Side-chain changes in a minibinder against ribosomal RNA large subunit methyltransferase H

An exposed strand edge poses a mixed chemical problem. Its backbone offers hydrogen bonds and its hydrophobic neighbours offer surface to bury, but any charged side chains around it are already well served by water. The site considered here, on ribosomal RNA large subunit methyltransferase H from Alphaproteobacteria, was of this kind, with a strand flanked by helices and bordered by arginine, lysine and glutamate.

The target sequence was: MRFTIAAIGRLKEGPDRAQLERYAKLLGGLGRSCNLGPLQIVELAEGRGQSVALRCRDESQRLLAASSFADQRILLDERGRTHSSERFAELIGRLRDGGTREIAFLLGGADGHGAEARAATDDTLALSHFTLPHGLARIVLTEQLYRAVTILAGHPYHRA

The starting minibinder, 63 residues long, was: MIEEIVRRFFSDFDVERNDDGRVTITIYDDDFDAEVYKRLREELESHGYKSRNIKYLFYFYPD

Structure prediction before any mutation:
């Protein structure tokens, strides 16, 4: 099962991008043994409209285009469902075992998600009830996906 | 050969071949086009490159 992270906004070159790519590489390597991955990352330009509504609509359209191949779309929103790492791994495992070929996680811009993205997604996930900086949220999601793969593969990275 | 195929679709890209035989294709462009991406995936598969062995990184930045 392939993973896609589709995100509005640029993650600058530097330590944050290096960390994101490190976890994506680790996921790709380990996931081969359990039919998970690789993880692809799509960074999309912010909307340029004069109003919040126009920017959100434009960004929603970009996120939906970037995830058009996904069988399941999960929207990242602080008001979504939270999971433990173990329950998140169970979700990933059930989707894989149920025949899902591709799952996408959608991260909105500074103005949040538009109505189009909300209407077209299958679930809403919260990484935390805290508000996270957009770049940090992307890194946390990537690490939690790697951690879920380690749980499913029996790798000792996760300590129960 | 992957580079020749990718160049038909994108002008600014990198191809990295990892030790495990996986390929990472990093693509830089101003805008994402789902139809162009679909055609690239199909073209690579038609040349024997299994999609599970290819990681795509897309970075779409306005200037």
């Amino acid at each position: 099962m392939r993973f896609t992270i589709a995100a509005i906004g640029r993650l600058k070159e530097g330590p944050d991008r290096a960390q994101l790519e490190r976890y994506a590489k680790l996921l790709g390597g380990l996931g081969r043994s359990c039919n998970l991955g690789p993880l692809q990352i799509v960074e999309l330009a912010e909307g340029r409209g004069q109003s919040v509504a126009l920017r959100c609509r434009d960004e929603s359209q970009r996120l939906l285009a970037a995830s058009s191949f996904a069988d399941q779309r999960i929207l990242l929103d602080e008001r979504g469902r939270t999971h433990s790492s173990e329950r998140f791994a169970e979700l990933i495992g059930r989707l894989r075992d149920g025949g899902t070929r591709e799952i996408a996680f959608l991260l909105g811009g500074a103005d949040g998600h538009g109505a189009e993205a909300r209407a077209a997604t299958d679930d809403t996930l919260a990484l935390s009830h805290f508000t996270l900086p957009h770049g940090l949220a992307r890194i946390v999601l990537t690490e939690q996906l790697y951690r879920a793969v380690t749980i499913l593969a029996g790798h000792p990275y996760h300590r129960a | 050969m992957i580079e020749e195929i990718v160049r038909r679709f994108f002008s600014d890209f990198d191809v990295e071949r990892n030790d495990d035989g996986r390929v990472t294709i990093t693509i830089y462009d101003d805008d994402f086009d789902a139809e162009v991406y679909k055609r690239l995936r199909e073209e690579l598969e038609s040349h024997g490159y299994k999609s599970r062995n290819i990681k795509y990184l897309f970075y779409f930045y306005p200037d």

All structures and binding effects described here came from computation, not experiment.

In the starting model, the binder's third strand ran alongside the target strand, with binder Y56 and F58 pairing with the backbone at target I41 and E43. The binder's second helix lay against target F69, and its second strand reached target G28 and R32. Each step altered the working design, meaning the best variant so far, and was judged against it.

The first step changed D to T at position 29, in the binder's second strand, where the aspartate had no lasting contact with the target. The variant came out ahead in the prediction and became the working design. T29 made no steady contact either, and binder Y59 lost its hydrogen bond to target R17, so the contacts did not explain the gain. Threonine generally suits a strand better than aspartate, which may have helped the binder's own fold.

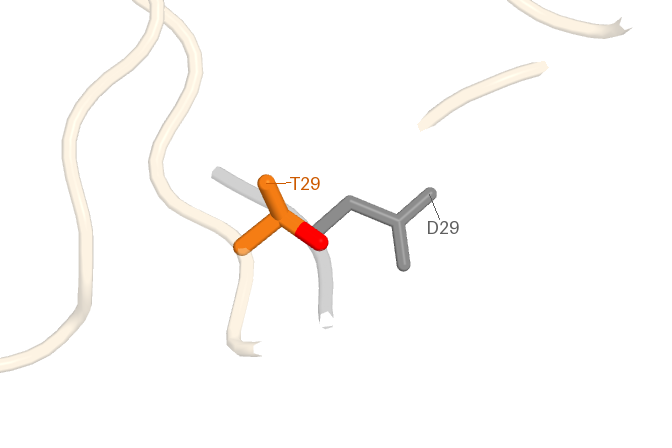
D to T at position 29, with the old side chain gray and the new one orange; target residues, blue in close-ups, are too distant to appear here. These views use one predicted model apiece and draw its polar contacts as dashes; the description keeps to bonds found in a majority of the models.

The next step combined R to L at position 41 with R to F at position 52. Binder R41, in the second helix, had rested against target F69 and formed a salt bridge with target E102, despite lying near the like charge of target R2. Binder R52, in a loop, only grazed target R2 and P38. Predicted binding was sharply reduced, and the pair was dropped. No reliable bound arrangement emerged, so the loss could not be traced to particular contacts or to either change.

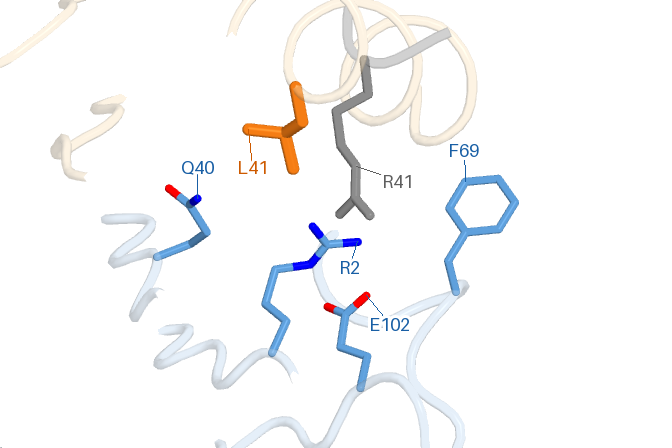
R to L at position 41, with target R2, Q40, F69 and E102.

Y to L at position 28 replaced a second-strand residue that had no persistent contact with the target. The modelled interaction got weaker, and Y28 stayed. The variant's placement was uncertain, and the contacts offered no explanation, though the ring may have supported the binder's structure.

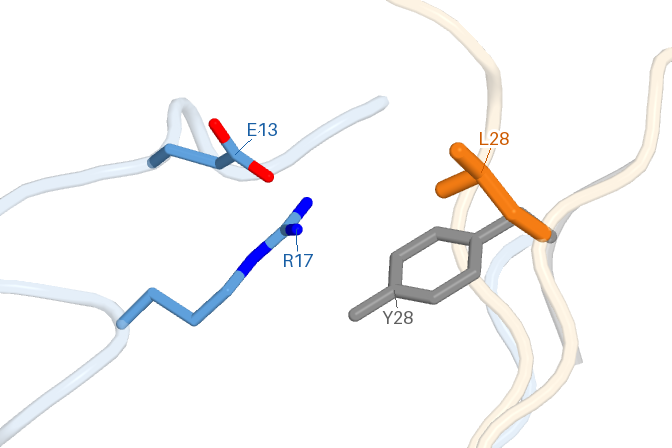
Y to L at position 28, overlaid on the working design's pose, with target E13 and R17.

R to I at position 52 altered the loop arginine that brushed target R2 and P38. This variant fell behind in the prediction and was set aside. It could not be placed with confidence, but a hydrophobic side chain may have been a poor choice for a position so lightly engaged with the target, which would also fit the earlier phenylalanine.

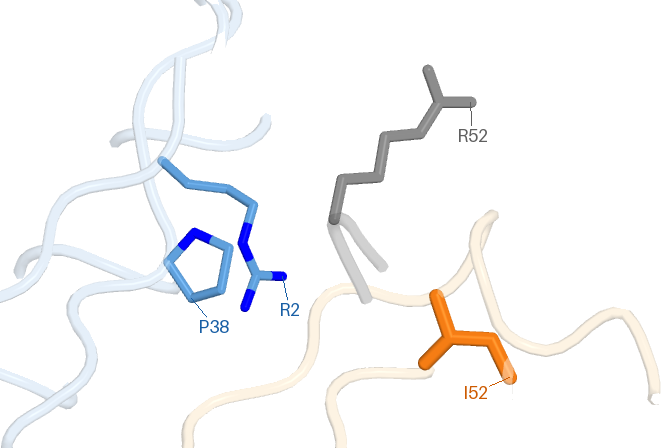
R to I at position 52, overlaid on the working design's pose, with target R2 and P38.

Two loop changes followed together, S to H at position 51 and F to W at position 60. Binder S51 had a backbone hydrogen bond to target R2, while binder F60 had one to target E43 and lay against target R10, E43, L44 and A45. The pair was predicted to destabilize the complex and was not kept. Either larger side chain might have crowded its surroundings, but the model was too uncertain to show this.

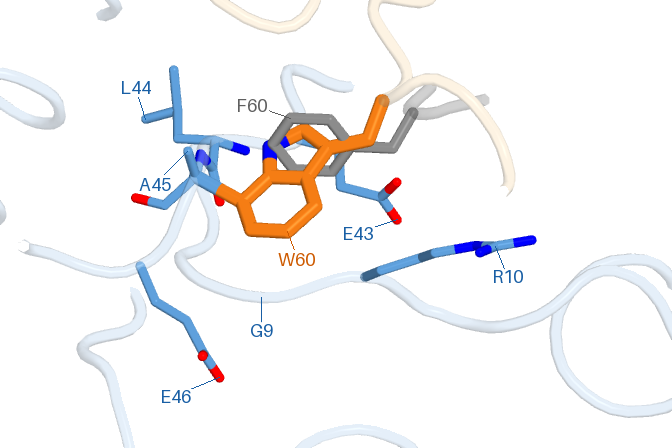
F to W at position 60, with target G9, R10 and E43 through E46.

E to R at position 16 reversed a charge in the first strand, where the glutamate made glancing contact with target K25. The modelled interaction became much weaker, so E16 remained. There was no dependable pose to inspect, although repulsion between the new arginine and that lysine was a reasonable inference.

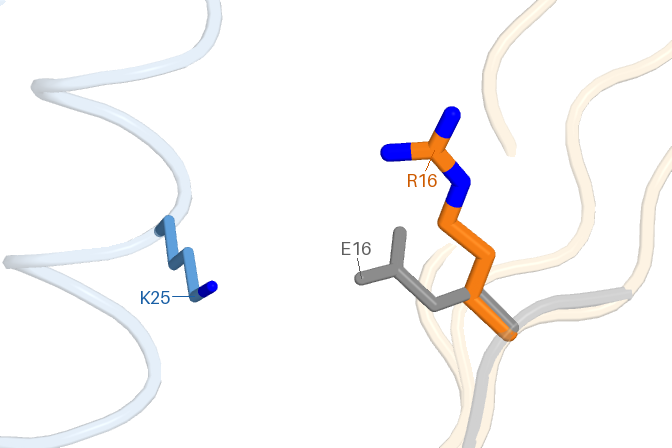
E to R at position 16, overlaid on the working design's pose, with target K25.

Next came D to L at position 20 with R to P at position 41. Binder D20, in a loop, just reached target R32, and binder R41 still met target F69 and E102. The variant came out far behind in the prediction and was discarded. Its bound position was unresolved. Proline lacks the amide hydrogen that a helix uses and may have distorted this one, but losing an acid near target R32 could also have contributed.

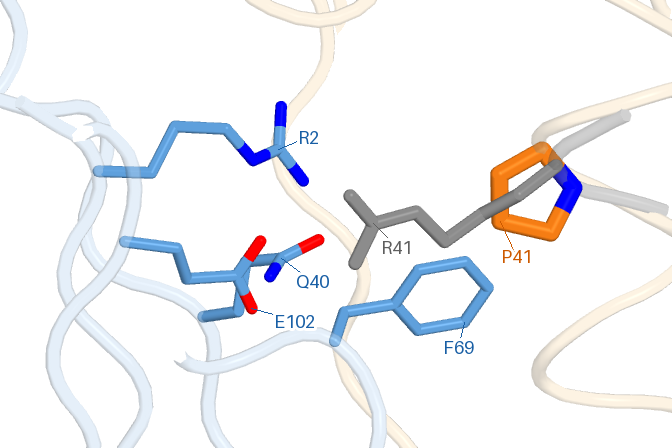
R to P at position 41, overlaid on the working design's pose, with target R2, Q40, F69 and E102.

Another step paired S to D at position 51 with K to N at position 55. The serine had its backbone hydrogen bond to target R2, and the lysine, in the third strand, leaned on target P38 and L39. Predicted binding was greatly improved, and both changes entered the working design. D51 kept the backbone bond and added a salt bridge to target R2, while N55 only skimmed target A24, K25, G28, P38 and L39. The binder also shifted, so that its E16 formed a salt bridge with target K25, its R22 bonded to that lysine's backbone, and its D20 gained a backbone hydrogen bond to target R32. Adding an acid and removing a base probably suited this positively charged region, though the two contributions could not be separated.

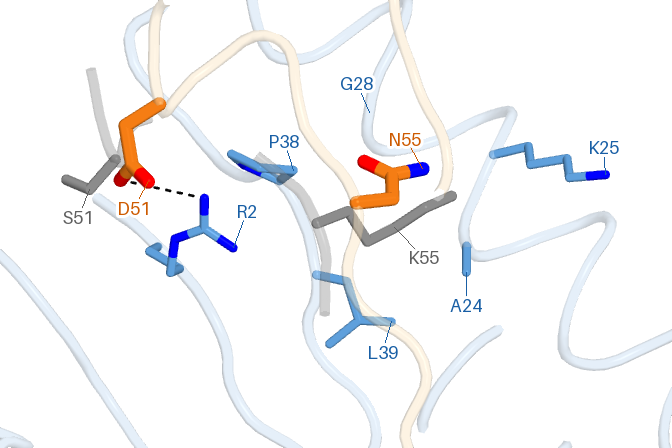
S to D at position 51 and K to N at position 55, with target R2, A24, K25, G28, P38 and L39.

T to Y at position 24 was then tried with F to L at position 58. Binder T24, in the second strand, touched target K25. Binder F58 covered target Q40 and V42 while pairing with the backbone of target I41 and E43. These changes were predicted to destabilize the complex severely, and neither was kept. Y24 still touched the lysine, and L58 retained the strand pairing and target V42 but no longer lay against Q40. Leucine may have covered the strand less well than a flat ring, or the tyrosine may have been too bulky.

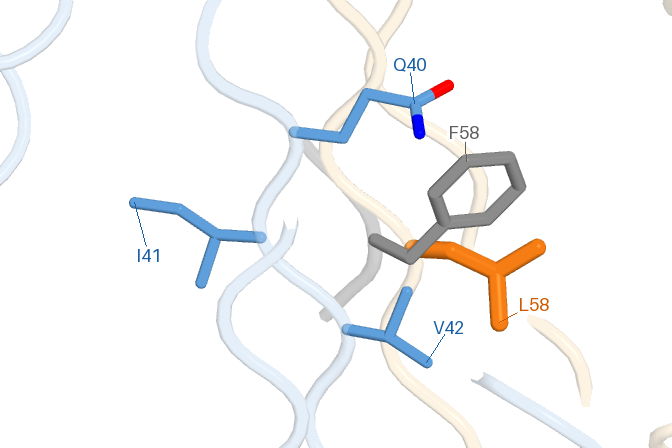
F to L at position 58, with target Q40, I41 and V42.

R to H at position 41 was made alone. In the working design, this arginine now lay against target R2 and held its salt bridge to target E102. Predicted binding dropped steeply, and R41 was retained. H41 settled against target F69 without the salt bridge, and the binder moved, losing the links from its K38 to target E102 and the backbone hydrogen bonds of its D20 and D51. Arginine's reach and charge probably helped position the helix, consistent with the results for the pairs containing leucine and proline here.

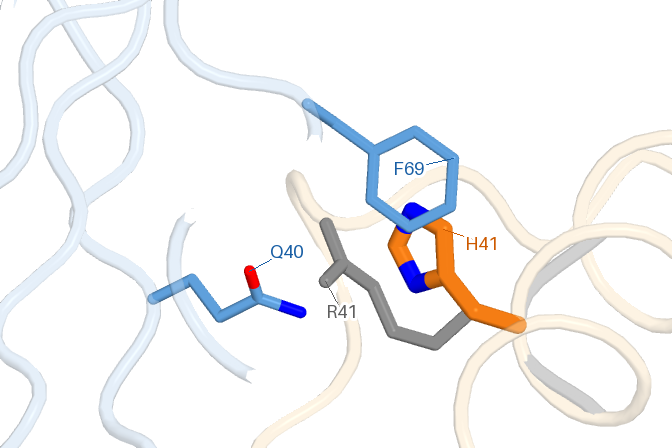
R to H at position 41, with the earlier binder overlaid on the new pose, beside target Q40 and F69.

P to T at position 62 changed a residue near the binder's C terminus that lightly touched target R10 and E13. Predicted binding was essentially unchanged, and the working design kept its proline. T62 had no steady partner, suggesting that the proline's faint contacts contributed little.

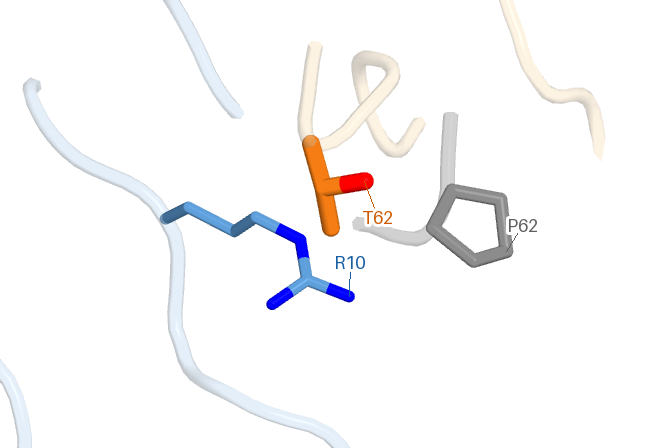
P to T at position 62, with the earlier binder overlaid on the new pose, beside target R10.

In the same loop, F to L at position 60 was combined with Y to K at position 61. Binder F60 sat among target R10, E43, L44 and A45, and binder Y61 had a backbone hydrogen bond to target R10. The modelled interaction got stronger, and both changes were carried forward. L60 kept those packing partners and the backbone bond to target E43, and added one to target R10. K61 only brushed that arginine, and binder D63 lost its salt bridge to it. The smaller leucine may have let the loop settle more comfortably, but neither change was tested alone.

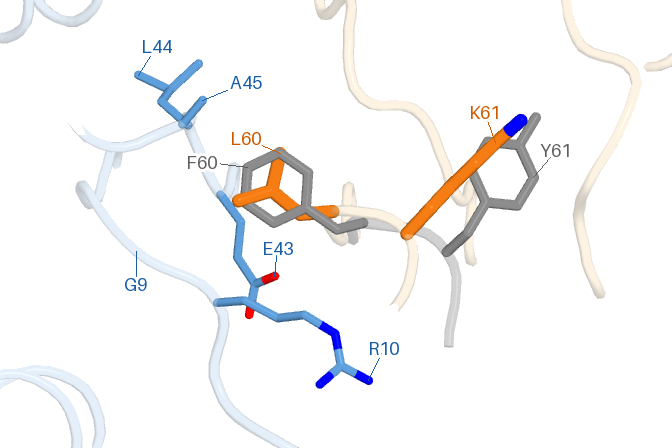
F to L at position 60 and Y to K at position 61, with target G9, R10, E43, L44 and A45.

F to K at position 32 replaced a loop ring that rested on target V42, L44 and A66. The variant came out behind in the prediction, so F32 stayed. K32 found no stable contact, and a new salt bridge from binder D31 to target R62 evidently did not compensate. The likely cost was leaving a hydrophobic patch poorly covered.

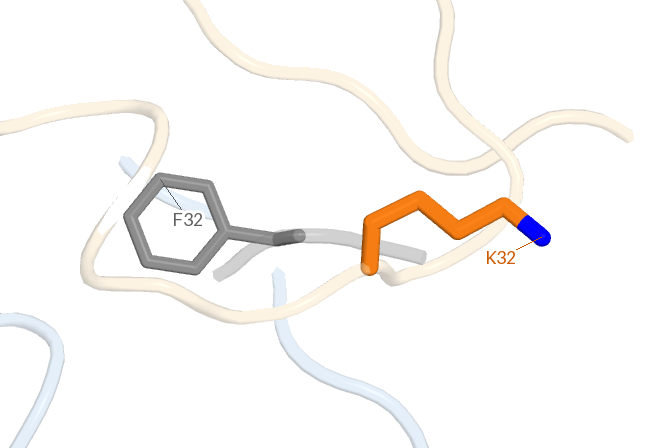
F to K at position 32, with the earlier binder overlaid on the new pose and no target residue near enough to draw.

The following step introduced L to E at position 57 and L to E at position 60. Binder L57, in the third strand, had contacted target E21 and I41, and binder L60 had lain against target R10 and E43 through A45. Predicted binding was greatly reduced, and both leucines were kept. In a shifted pose, E57 formed a salt bridge with target R17 but sat near the like charge of target E43, while E60 left the leucine's site for target R48. The new ion pairs probably could not repay the lost hydrophobic packing.

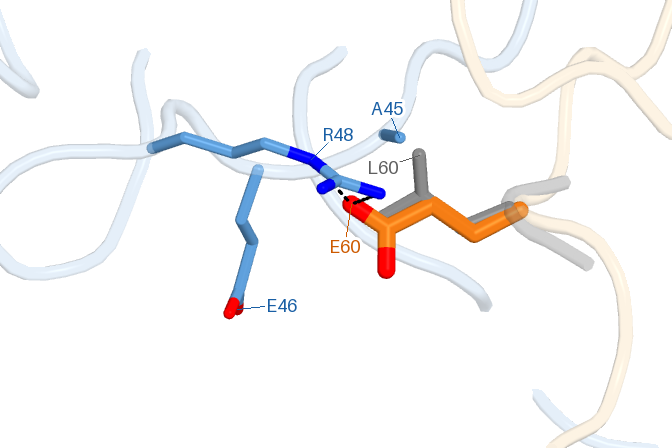
L to E at position 60, with the earlier binder overlaid on the new pose, beside target A45, E46 and R48.

L to E at position 60 was also combined with F to Y at position 58, where the ring had been lying on target V42. The modelled interaction weakened greatly, and the working design stood. Y58 preserved the strand pairing and touched target Q40 and V42. E60 stayed against target L44 and formed a salt bridge with target R62, but lost contact with target R10. Glutamate at 60 was common to this variant and the previous one, which made it a suspect without clearing the tyrosine.

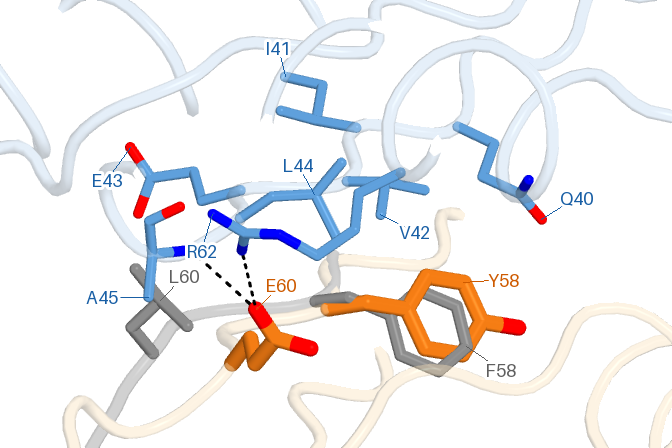
F to Y at position 58 and L to E at position 60, with target Q40 through A45 and R62.

F to I at position 58 came next, together with P to W at position 62. The phenylalanine covered target V42, and the proline now rested on target R10. This variant landed far behind in the prediction and was rejected. Both new residues kept those partners and the strand pairing survived, so the contacts did not account for the size of the loss. Position 62 had tolerated threonine, which pointed tentatively to the missing ring at 58, although tryptophan was a much larger substitution.

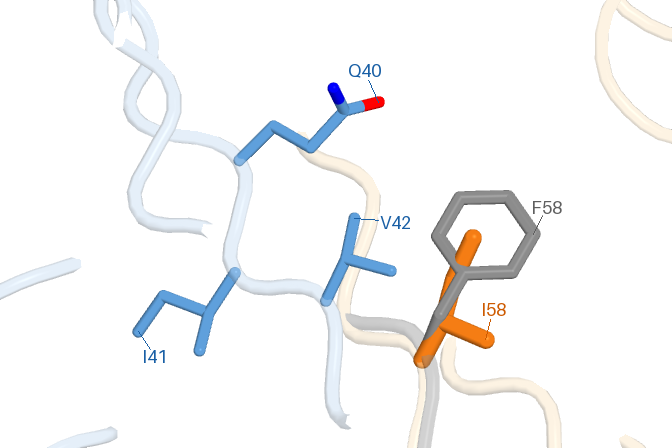
F to I at position 58, with target Q40, I41 and V42.

Y to L at position 37 altered a second-helix residue that hydrogen bonded to target Q40 and lay against both Q40 and F69. The variant came out about level in the prediction, and Y37 remained. L37 kept only the contact with target F69, suggesting that the bond to Q40 was dispensable in this setting.

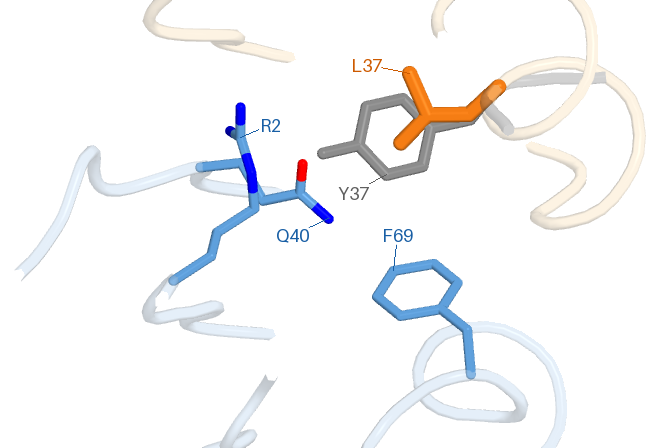
Y to L at position 37, with target R2, Q40 and F69.

R to T at position 22 replaced a second-strand arginine that bonded to the backbone of target K25 and stretched across target G28, G29 and R32, close to the last one's positive charge. The change was predicted to stabilize the complex and was adopted. T22 touched only target R32. Elsewhere, binder E35 met target F69, binder Y37 bonded to target R2 and binder L60 reached target G9, while the salt bridges of binder D20 and R41 disappeared. Relief of charge repulsion, perhaps with threonine's preference for strands, probably outweighed the lost contacts.

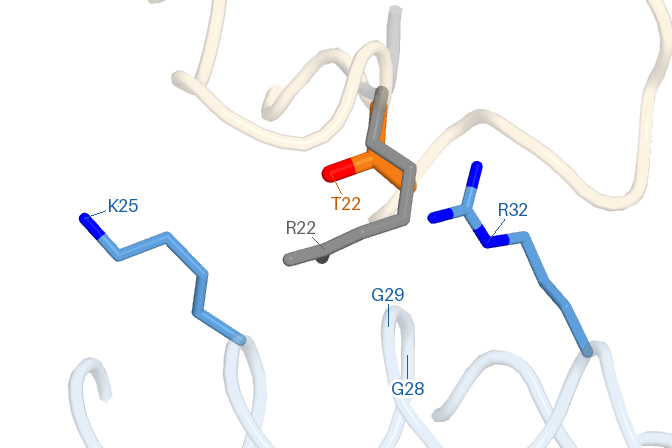
R to T at position 22, with target K25, G28, G29 and R32.

That variant was the best overall, carrying T22, T29, D51, N55, L60 and K61 in place of the starting residues. It came out far ahead of the start in the prediction, with a confidently modelled interface.

Its sequence was: MIEEIVRRFFSDFDVERNDDGTVTITIYTDDFDAEVYKRLREELESHGYKDRNINYLFYLKPD

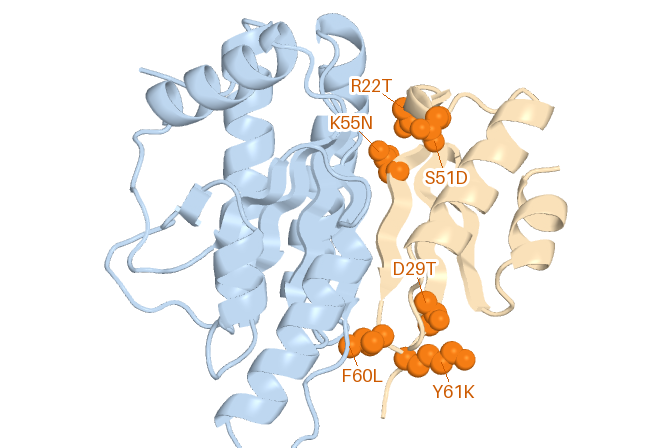
The whole final complex, with the target pale blue, the binder pale orange and the side chains that differ from the start as orange spheres.

Taken together, the predictions favored a binder that paired its backbone at positions 56 and 58 with target I41 and E43, and surrounded that pairing with hydrophobic side chains: phenylalanine at 32 and 58, and leucine at 57 and 60. Of these, only position 32 was tested alone. Toward the target's basic residues, they favored acids at binder positions 16 and 51, facing target K25 and R2, and short neutral residues at 22 and 55, with the evidence for 51 and 55 shared between them. Binder position 41 was best left as arginine, even though its salt bridge was absent from the final model, and arginine was also preferred at 52. Positions 37 and 62 allowed some latitude. The things to avoid, according to the predictions, were positive charge facing target K25 or R32, replacement of binder R41 or F58, and charged side chains at the hydrophobic positions, even when they found new salt bridges.